Biochemist: The target is a bacterial core-binding (CB) domain-containing protein: MDKSPEASAEQAAVTIDAVLAEFLADQKKRLKPTTVRKYNTIVELLGAYLDGYGAQYLDEQESALFDRLYDAQGDAHREFCQIFGPDKIPPGIGEFLNYFMIRKVACGKDMMKAAGTVTRKLGQWLQERGYLEPQAAASMTQHGTAAAKTLPLLEDLARMLADYVEAHPVDCGEVLEDHFTIEAVEPGLLRLSPFSEFDEMTVPVSRKISNACHEGLTISGAIGVTTKGWRLVEVWNVYP

The starting minibinder is: MRKRSKKKFFVYIEFNDDGEEREEIVELKSWSKKKEYAQEMVEQDNVVYVFAYMLRIDGDKSEIINYKIQIPRR

Modelled complex:
């Protein structure tokens, strides 16, 4: 029997798949069917996120184990959530809520709020069952609580920005398509910093939009220059 | 900076009507309308997959950008 790969890193005794199934079974005992469906959806999305993105948080030995099992053929093939245990859930929670749910998932504000709520409940439950250390569980509950409040608001803000640019078309031949950090907010003005450049640009928005913005938000879209200065041209998503 | 390109907005939908599979592609006139339509489609019982995307058109070339999909798949 070849001991070398098993001695370096081993599959978890209790997998993420098993733990998430246990969580859902427990929630079904206490929740109405419509609420259980929301929990099922968010847990499935979390599993998909972890299977697709979770490996980025592994150390060298864990990565070697993952590569071997993921690249295996047939019945030996394993996905991330079939290999690793619950201690691998918390590191990606911020990216799951604040990137994946916004960029990759088509859902409304109610499901965005549910992503935060379910993540909080899962974190608490994992701690209660002894699957997570208190600090790791606290990270999940903090992210989940914040996301339940902010994600619906960011959906609204992204819609306001998109409506604004559609109502204020800009005549320019060239644009910068990027992600833009809001560095400062003034009434009717946003100071933006593109990811790809060190320069900053100030763009006008409505006062309603600037009132809903704060420093640190990221807007994906495009800006262009006109004879009157820089203008928003397209807005796609807003990220915390 | 790059030359400004035309954008088009689409939602691809797969349905399952009691085992009968079918699909549609719908063009929407704006980013906002595309997003709104995709969000409405994911709420329908017979919809099992939604792929909302933007097509960037630069002369003869086109590419899909800024896509979203329904997750989970029903």

Structural biologist: All structures and outcomes here are computed predictions, not measurements.

Biochemist: The first design puts tyrosine in place of binder Arg2, glutamate in place of Lys7 and isoleucine in place of Pro72. Arg2 pairs with target Glu177, Lys7 with target Glu177 and Glu234, and Pro72 touches target Glu44. What do you expect for binding?

Structural biologist: Probably much weaker, with no reliable placement of the binder. Removing two positive charges and adding a negative one beside an acidic patch may explain it. The starting design remains the template, the one we mutate.

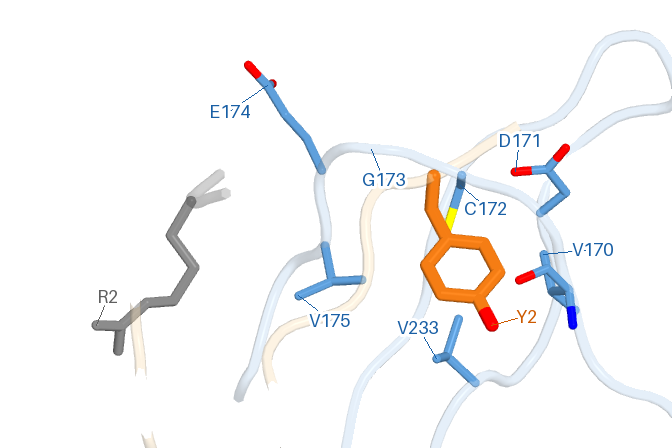
Tyrosine in place of Arg2, overlaid on the earlier pose near target Gly173 to Val175, with the old side chain gray, the new orange and target residues blue. These views use one predicted model apiece and draw its polar contacts as dashes; the discussion ignores those that don't recur across predictions.

Biochemist: Next come glycine in place of Arg4, arginine in place of Glu36 and leucine in place of Ile69. These positions hydrogen-bond to target Val170 and Gly173, pair with target Arg159, and make backbone bonds to target Lys104 and Ala106, respectively. Is binding preserved, improved or reduced?

Structural biologist: Greatly reduced, in the prediction. Arg36 approaches the like-charged target Arg159 but bridges to Asp163. Gly4 loses contact and Leu69 loses its backbone bonds, plausibly loosening two anchors.

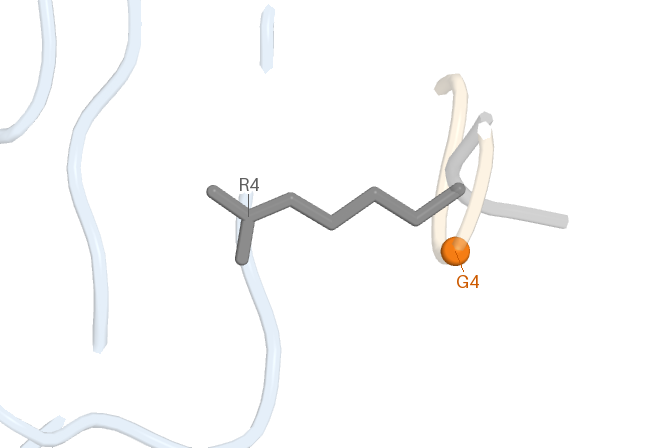
Glycine in place of Arg4, with the old binder overlaid on the new pose and no target residue close enough to draw.

Biochemist: Take tyrosine in place of Trp31, glutamine in place of Asn66 and lysine in place of Ile71. The first two touch target Trp236, the third target Leu45. Better, worse or the same?

Structural biologist: Predicted far worse, without a dependable pose. A charge beside the nonpolar target Leu45 could be costly, but the mutations cannot be separated.

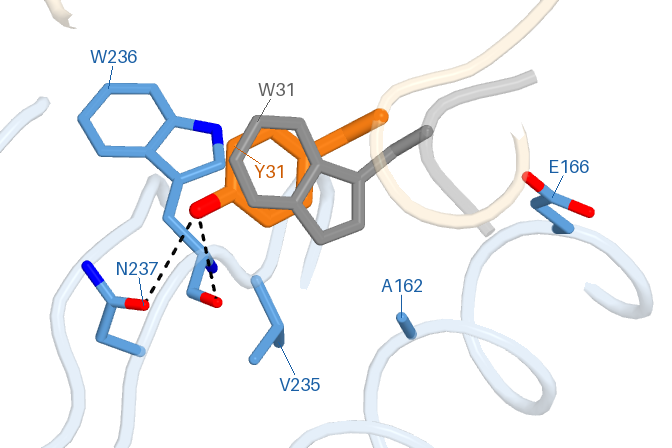
Tyrosine in place of Trp31, near target Val235, Trp236 and Asn237.

Biochemist: Evaluate leucine in place of Met1, lysine in place of Glu40 and glutamate in place of Asn66. Met1 rests against target Glu174 to Leu176 and Trp230, Asn66 touches target Trp236, and Glu40 has no stable partner.

Structural biologist: Predicted affinity increases, making this the template. Leu1 keeps the same neighbours and Lys40 stays free. Glu66 adds a salt bridge to target Arg103, a plausible but unisolated contributor.

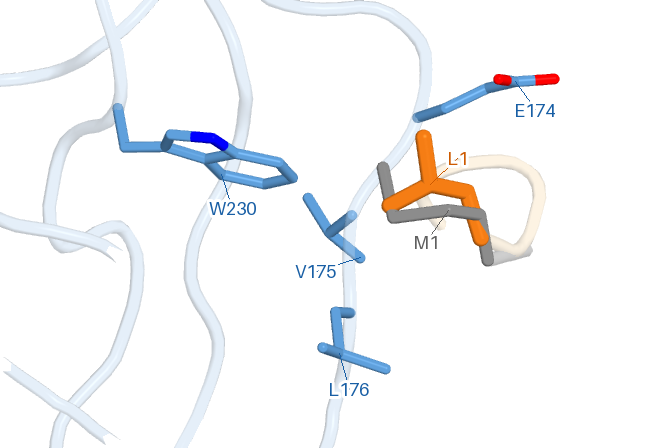
Leucine in place of Met1, beside target Val175, Leu176 and Trp230.

Biochemist: Does lysine in place of Arg4, with glutamate in place of Lys7 and asparagine in place of Glu66, weaken or strengthen association? They contact the target's Val170 loop, Glu177 and Glu234, and Arg103, respectively.

Structural biologist: It greatly weakens modelled association. Lys4 keeps the hydrogen bonds, but Glu7 faces target Glu234 and Asn66 only grazes target Arg103, suggesting poorer charge matching.

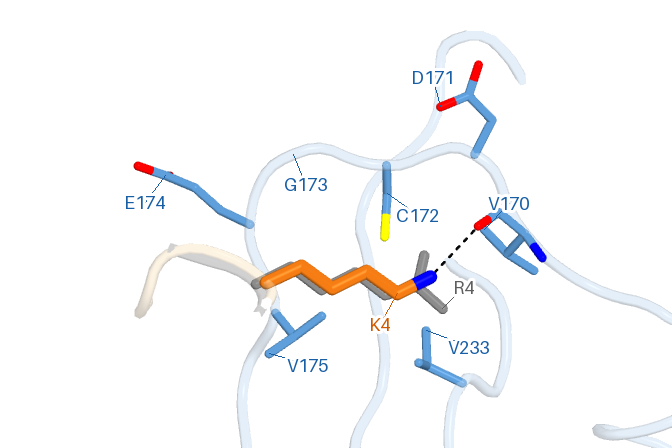
Lysine in place of Arg4, along target Val170 to Val175.

Biochemist: What would glycine in place of Ser32, leucine in place of Glu36 and serine in place of Ile69 do? Ser32 hydrogen-bonds to target Glu166, Glu36 now just brushes target Arg159, and Ile69 bonds to the backbone of target Lys104 and Ala106.

Structural biologist: Probably strengthen binding, and this becomes the template. Gly32's backbone bonds to target Arg159, Leu36 lies against that arginine, and binder Lys33 pairs with target Glu166. Ser69 keeps the backbone bonds. The helix may simply sit better.

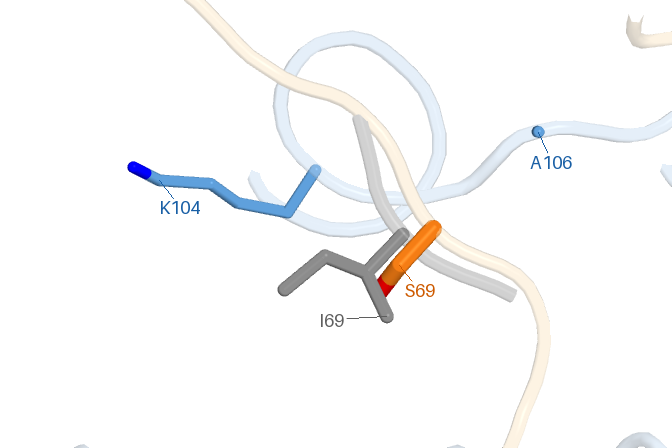
Serine in place of Ile69, beside target Lys104 and Ala106.

Biochemist: How does binding respond to isoleucine in place of Lys35, threonine in place of Val42 and tryptophan in place of Arg56? Their target partners are Glu155, Ala106 and Glu177, respectively.

Structural biologist: Predicted binding falls sharply, and no pose is trustworthy. Giving up two salt bridges is a likely cause.

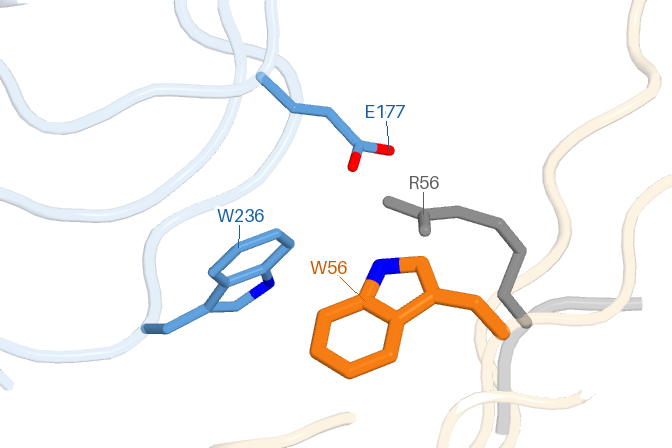
Tryptophan in place of Arg56, overlaid on the earlier pose near target Glu177 and Trp236.

Biochemist: How do glutamine in place of Leu1, isoleucine in place of Lys68 and methionine in place of Arg74 compare with the template? Leu1 sits by target Trp230, Lys68 hydrogen-bonds to target Ile102 and Asn237, and Arg74 is free.

Structural biologist: Far worse, as computed. All three new residues only skim the target. Glutamine may suit that largely nonpolar patch poorly, and isoleucine cannot make lysine's side-chain hydrogen bonds.

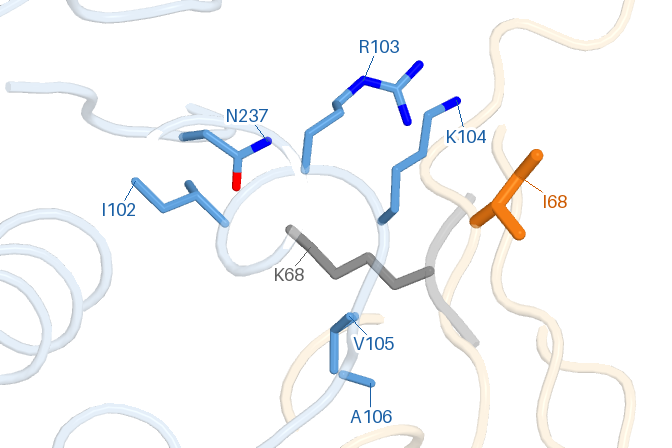
Isoleucine in place of Lys68, near target Ile102 to Ala106 and Asn237.

Biochemist: Assess tyrosine in place of Trp31, leucine in place of Gln70 and asparagine in place of Arg73. Trp31 touches and hydrogen-bonds to target Trp236, Gln70 grazes target Ala106, and Arg73 is unengaged.

Structural biologist: Predicted affinity rises, so these carry forward. Tyr31 keeps touching target Trp236 and bonds to Asn237. Leu70 takes over target Leu45 from binder Ile71, and Asn73 bonds to target Glu44. The gain may be shared, and tyrosine alone seems unlikely to explain the third design's result.

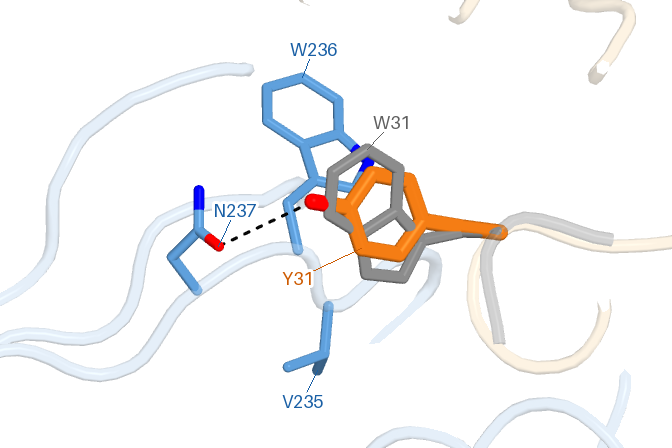
Tyrosine in place of Trp31, beside target Trp236 and Asn237.

Biochemist: Is association stronger or weaker with leucine in place of Lys3, alanine in place of Val50 and serine in place of Ile65? Lys3 brushes target Gly173 and Glu174, Val50 brushes target Ala106, and Ile65's backbone bonds to target Arg103.

Structural biologist: Much weaker in the model. Leu3 stays peripheral, while Ala50 and Ser65 lose contact. Shrinking two nonpolar strand residues might unsettle the binder's sheet.

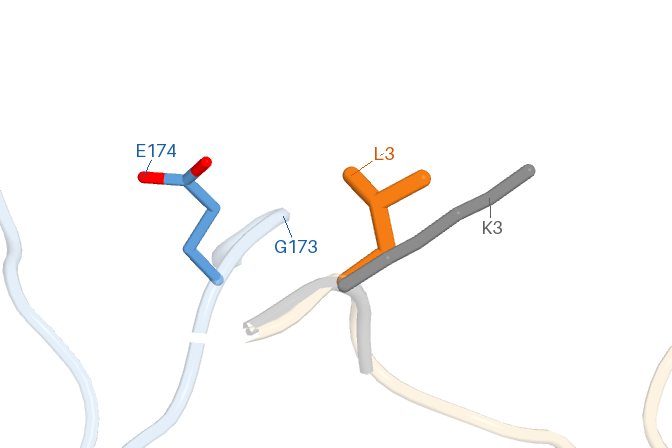
Leucine in place of Lys3, near target Gly173 and Glu174.

Biochemist: What do you expect from proline in place of Lys3, valine in place of Arg4 and serine in place of Glu23? Lys3 skims the target's Gly173 loop, Arg4 hydrogen-bonds to it, and Glu23 is free.

Structural biologist: Probably little change, so the template stays. Val4 keeps the backbone bond to target Gly173 and nestles against Cys172 and Glu174, perhaps offsetting the lost Val170 bond.

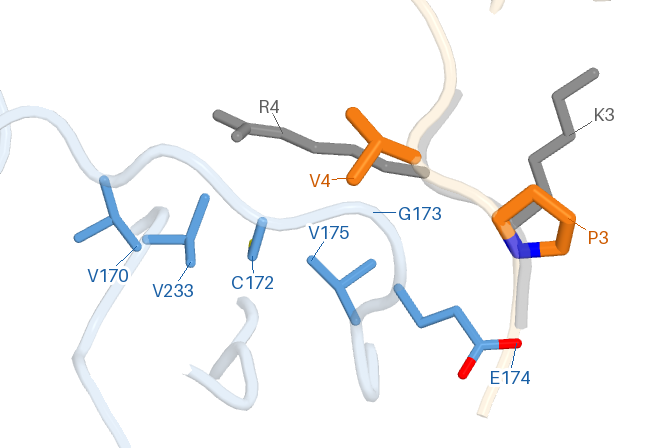
Valine in place of Arg4 and proline in place of Lys3, along target Val170 to Val175.

Biochemist: Is binding preserved, improved or reduced with lysine in place of Glu20, arginine in place of Leu36 and threonine in place of Val42? Glu20 is free, and the others lightly touch target Arg159 and Ala106.

Structural biologist: Predicted to be preserved, and the template stands. Lys20 and Thr42 add no contacts. Arg36 bridges to target Asp163, possibly balancing repulsion from Arg159.

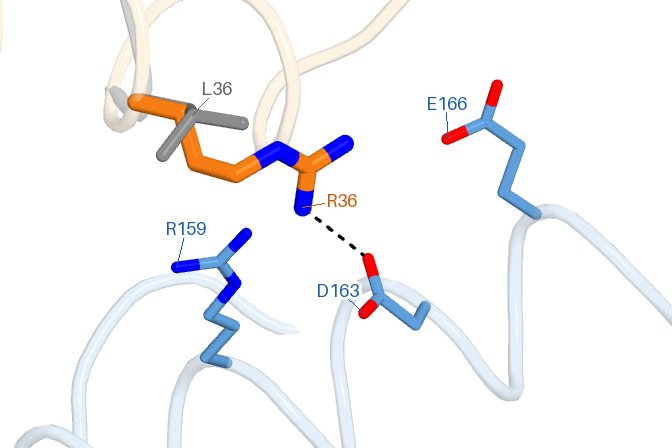
Arginine in place of Leu36, near target Arg159, Asp163 and Glu166.

Biochemist: Consider glutamate in place of Leu36, glutamine in place of Glu66 and threonine in place of Ser69. Leu36 grazes target Arg159, Glu66 contacts target Arg103 and Asn237, and Ser69 bonds to target Lys104 and Ala106. Better, worse or the same?

Structural biologist: Predicted far worse, although Glu36 pairs with target Arg159 and Thr69 keeps its backbone bonds. Gln66 loses its charge and the bond to target Asn237, and binder Gly32 releases target Arg159; either could matter.

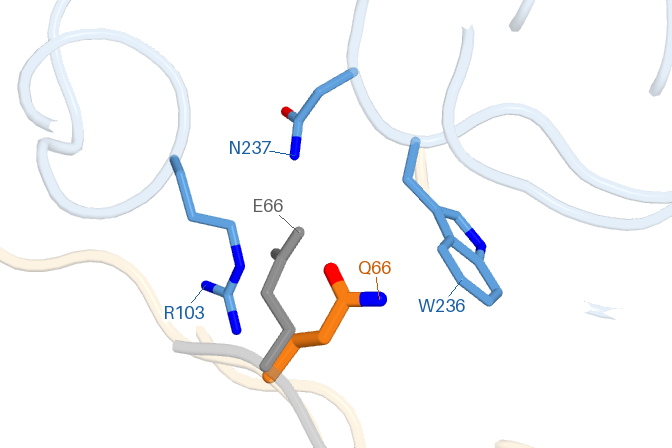
Glutamine in place of Glu66, near target Arg103, Trp236 and Asn237.

Biochemist: Evaluate tyrosine in place of Lys33, glutamine in place of Tyr67 and tyrosine in place of Lys68. Their target partners are Glu166, Arg103, and Ile102 with Asn237, respectively.

Structural biologist: Computed affinity drops steeply. Tyr33 trades a salt bridge for contact with target Arg159, Gln67 loses its backbone bond, and Tyr68 keeps target Asn237 but loses Ile102. The added packing apparently cannot compensate.

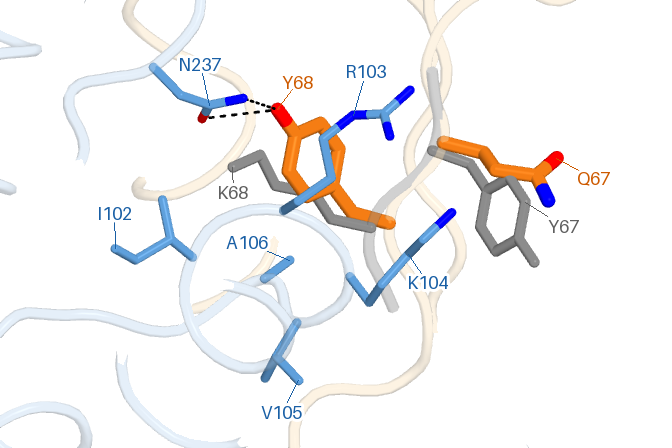
Tyrosine in place of Lys68 and glutamine in place of Tyr67, along target Ile102 to Ala106.

Biochemist: Do glutamate in place of Lys3, glutamate in place of Lys68 and methionine in place of Arg74 weaken or strengthen association? Lys68 bonds to target Ile102 and Asn237, while the others brush target Glu174 and Arg37.

Structural biologist: They weaken it greatly in the prediction. Glu3 stays marginal and Met74 reaches target Glu44. Glu68 loses both hydrogen bonds, probably because a carboxylate cannot donate them as lysine does.

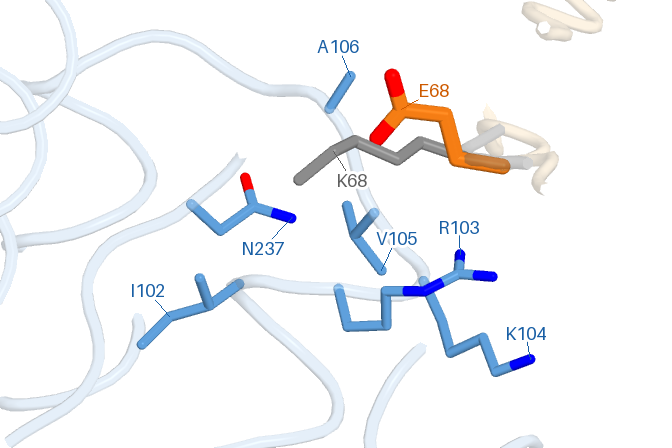
Glutamate in place of Lys68, near target Ile102 to Ala106 and Asn237.

Biochemist: What would lysine in place of Arg4, arginine in place of Lys33 and threonine in place of Glu66 do? They currently engage target Val170 and Gly173, Glu166, and Arg103 and Asn237, respectively.

Structural biologist: Probably weaken binding greatly. Arg33 keeps the salt bridge and Thr66 bonds to target Arg103, but bonds to target Val170 and Asn237 vanish, perhaps because the shorter side chains cannot reach.

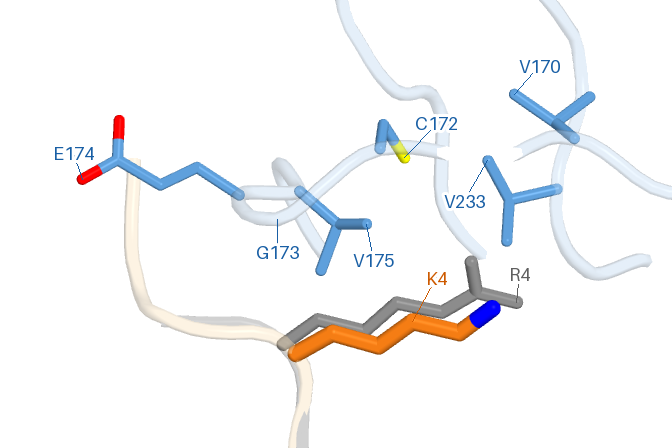
Lysine in place of Arg4, near target Val170, Gly173 and Val175.

Biochemist: How does binding fare with leucine in place of Gln39, alanine in place of Val50 and tryptophan in place of Tyr67? Gln39 hydrogen-bonds to target Cys107 and Glu155, Val50 grazes target Ala106, and Tyr67's backbone bonds to target Arg103.

Structural biologist: Predicted binding is much reduced. Leu39 merely touches target Cys107, Ala50 loses contact and Trp67 loses its backbone bond. The missing hydrogen bonds are a plausible cause.

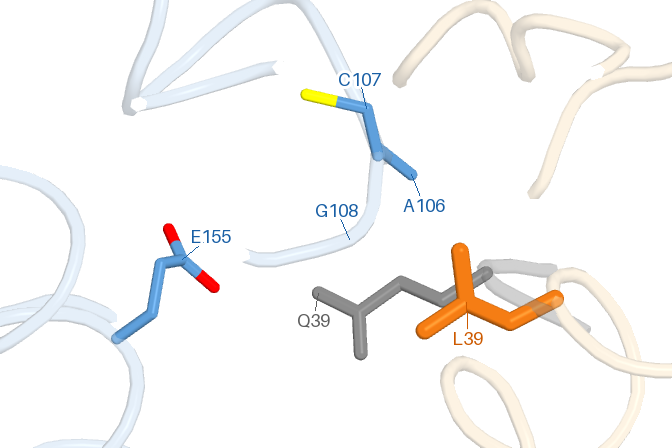
Leucine in place of Gln39, near target Cys107, Gly108 and Glu155.

Biochemist: Which design is best overall?

Structural biologist: The ninth, with a confidently modelled interface and far better predicted binding than the start. It carries Leu1, Tyr31, Gly32, Leu36, Lys40, Glu66, Ser69, Leu70 and Asn73: LRKRSKKKFFVYIEFNDDGEEREEIVELKSYGKKKLYAQKMVEQDNVVYVFAYMLRIDGDKSEIIEYKSLIPNR

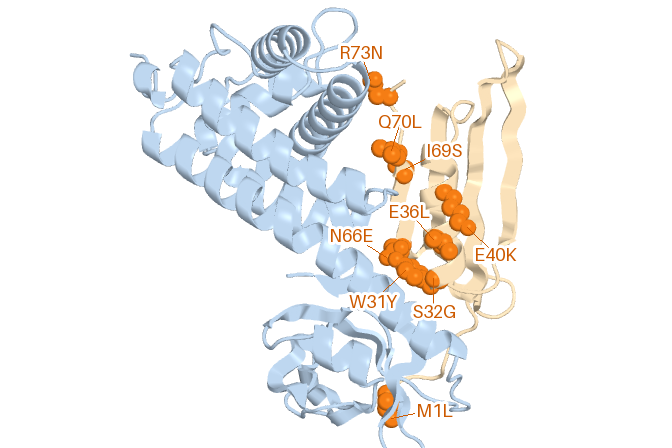
The final complex, with the target pale blue, the binder pale orange and side chains differing from the start as orange spheres.

Biochemist: What does this target want from a binder?

Structural biologist: The predictions favor a strand, binder positions 65 to 69, hydrogen-bonded along target Ile102 to Ala106, with glutamate at 66, tyrosine at 67 and lysine at 68. They favor positive side chains at 7 and 56 for target Glu177 and Glu234, at 33 for Glu166 and at 35 for Glu155, with Gln39 as a polar link. Nonpolar residues suit position 1, by target Trp230, and 70, by target Leu45, while an aromatic at 31 meets target Trp236. Position 4 takes arginine or, alongside Pro3, valine, and 36 takes leucine or arginine.

They argue against glutamate at 7, replacing Glu66 or Lys68, and shrinking Val50 or Ile65. Because mutations always come together, each single-position preference remains an inference.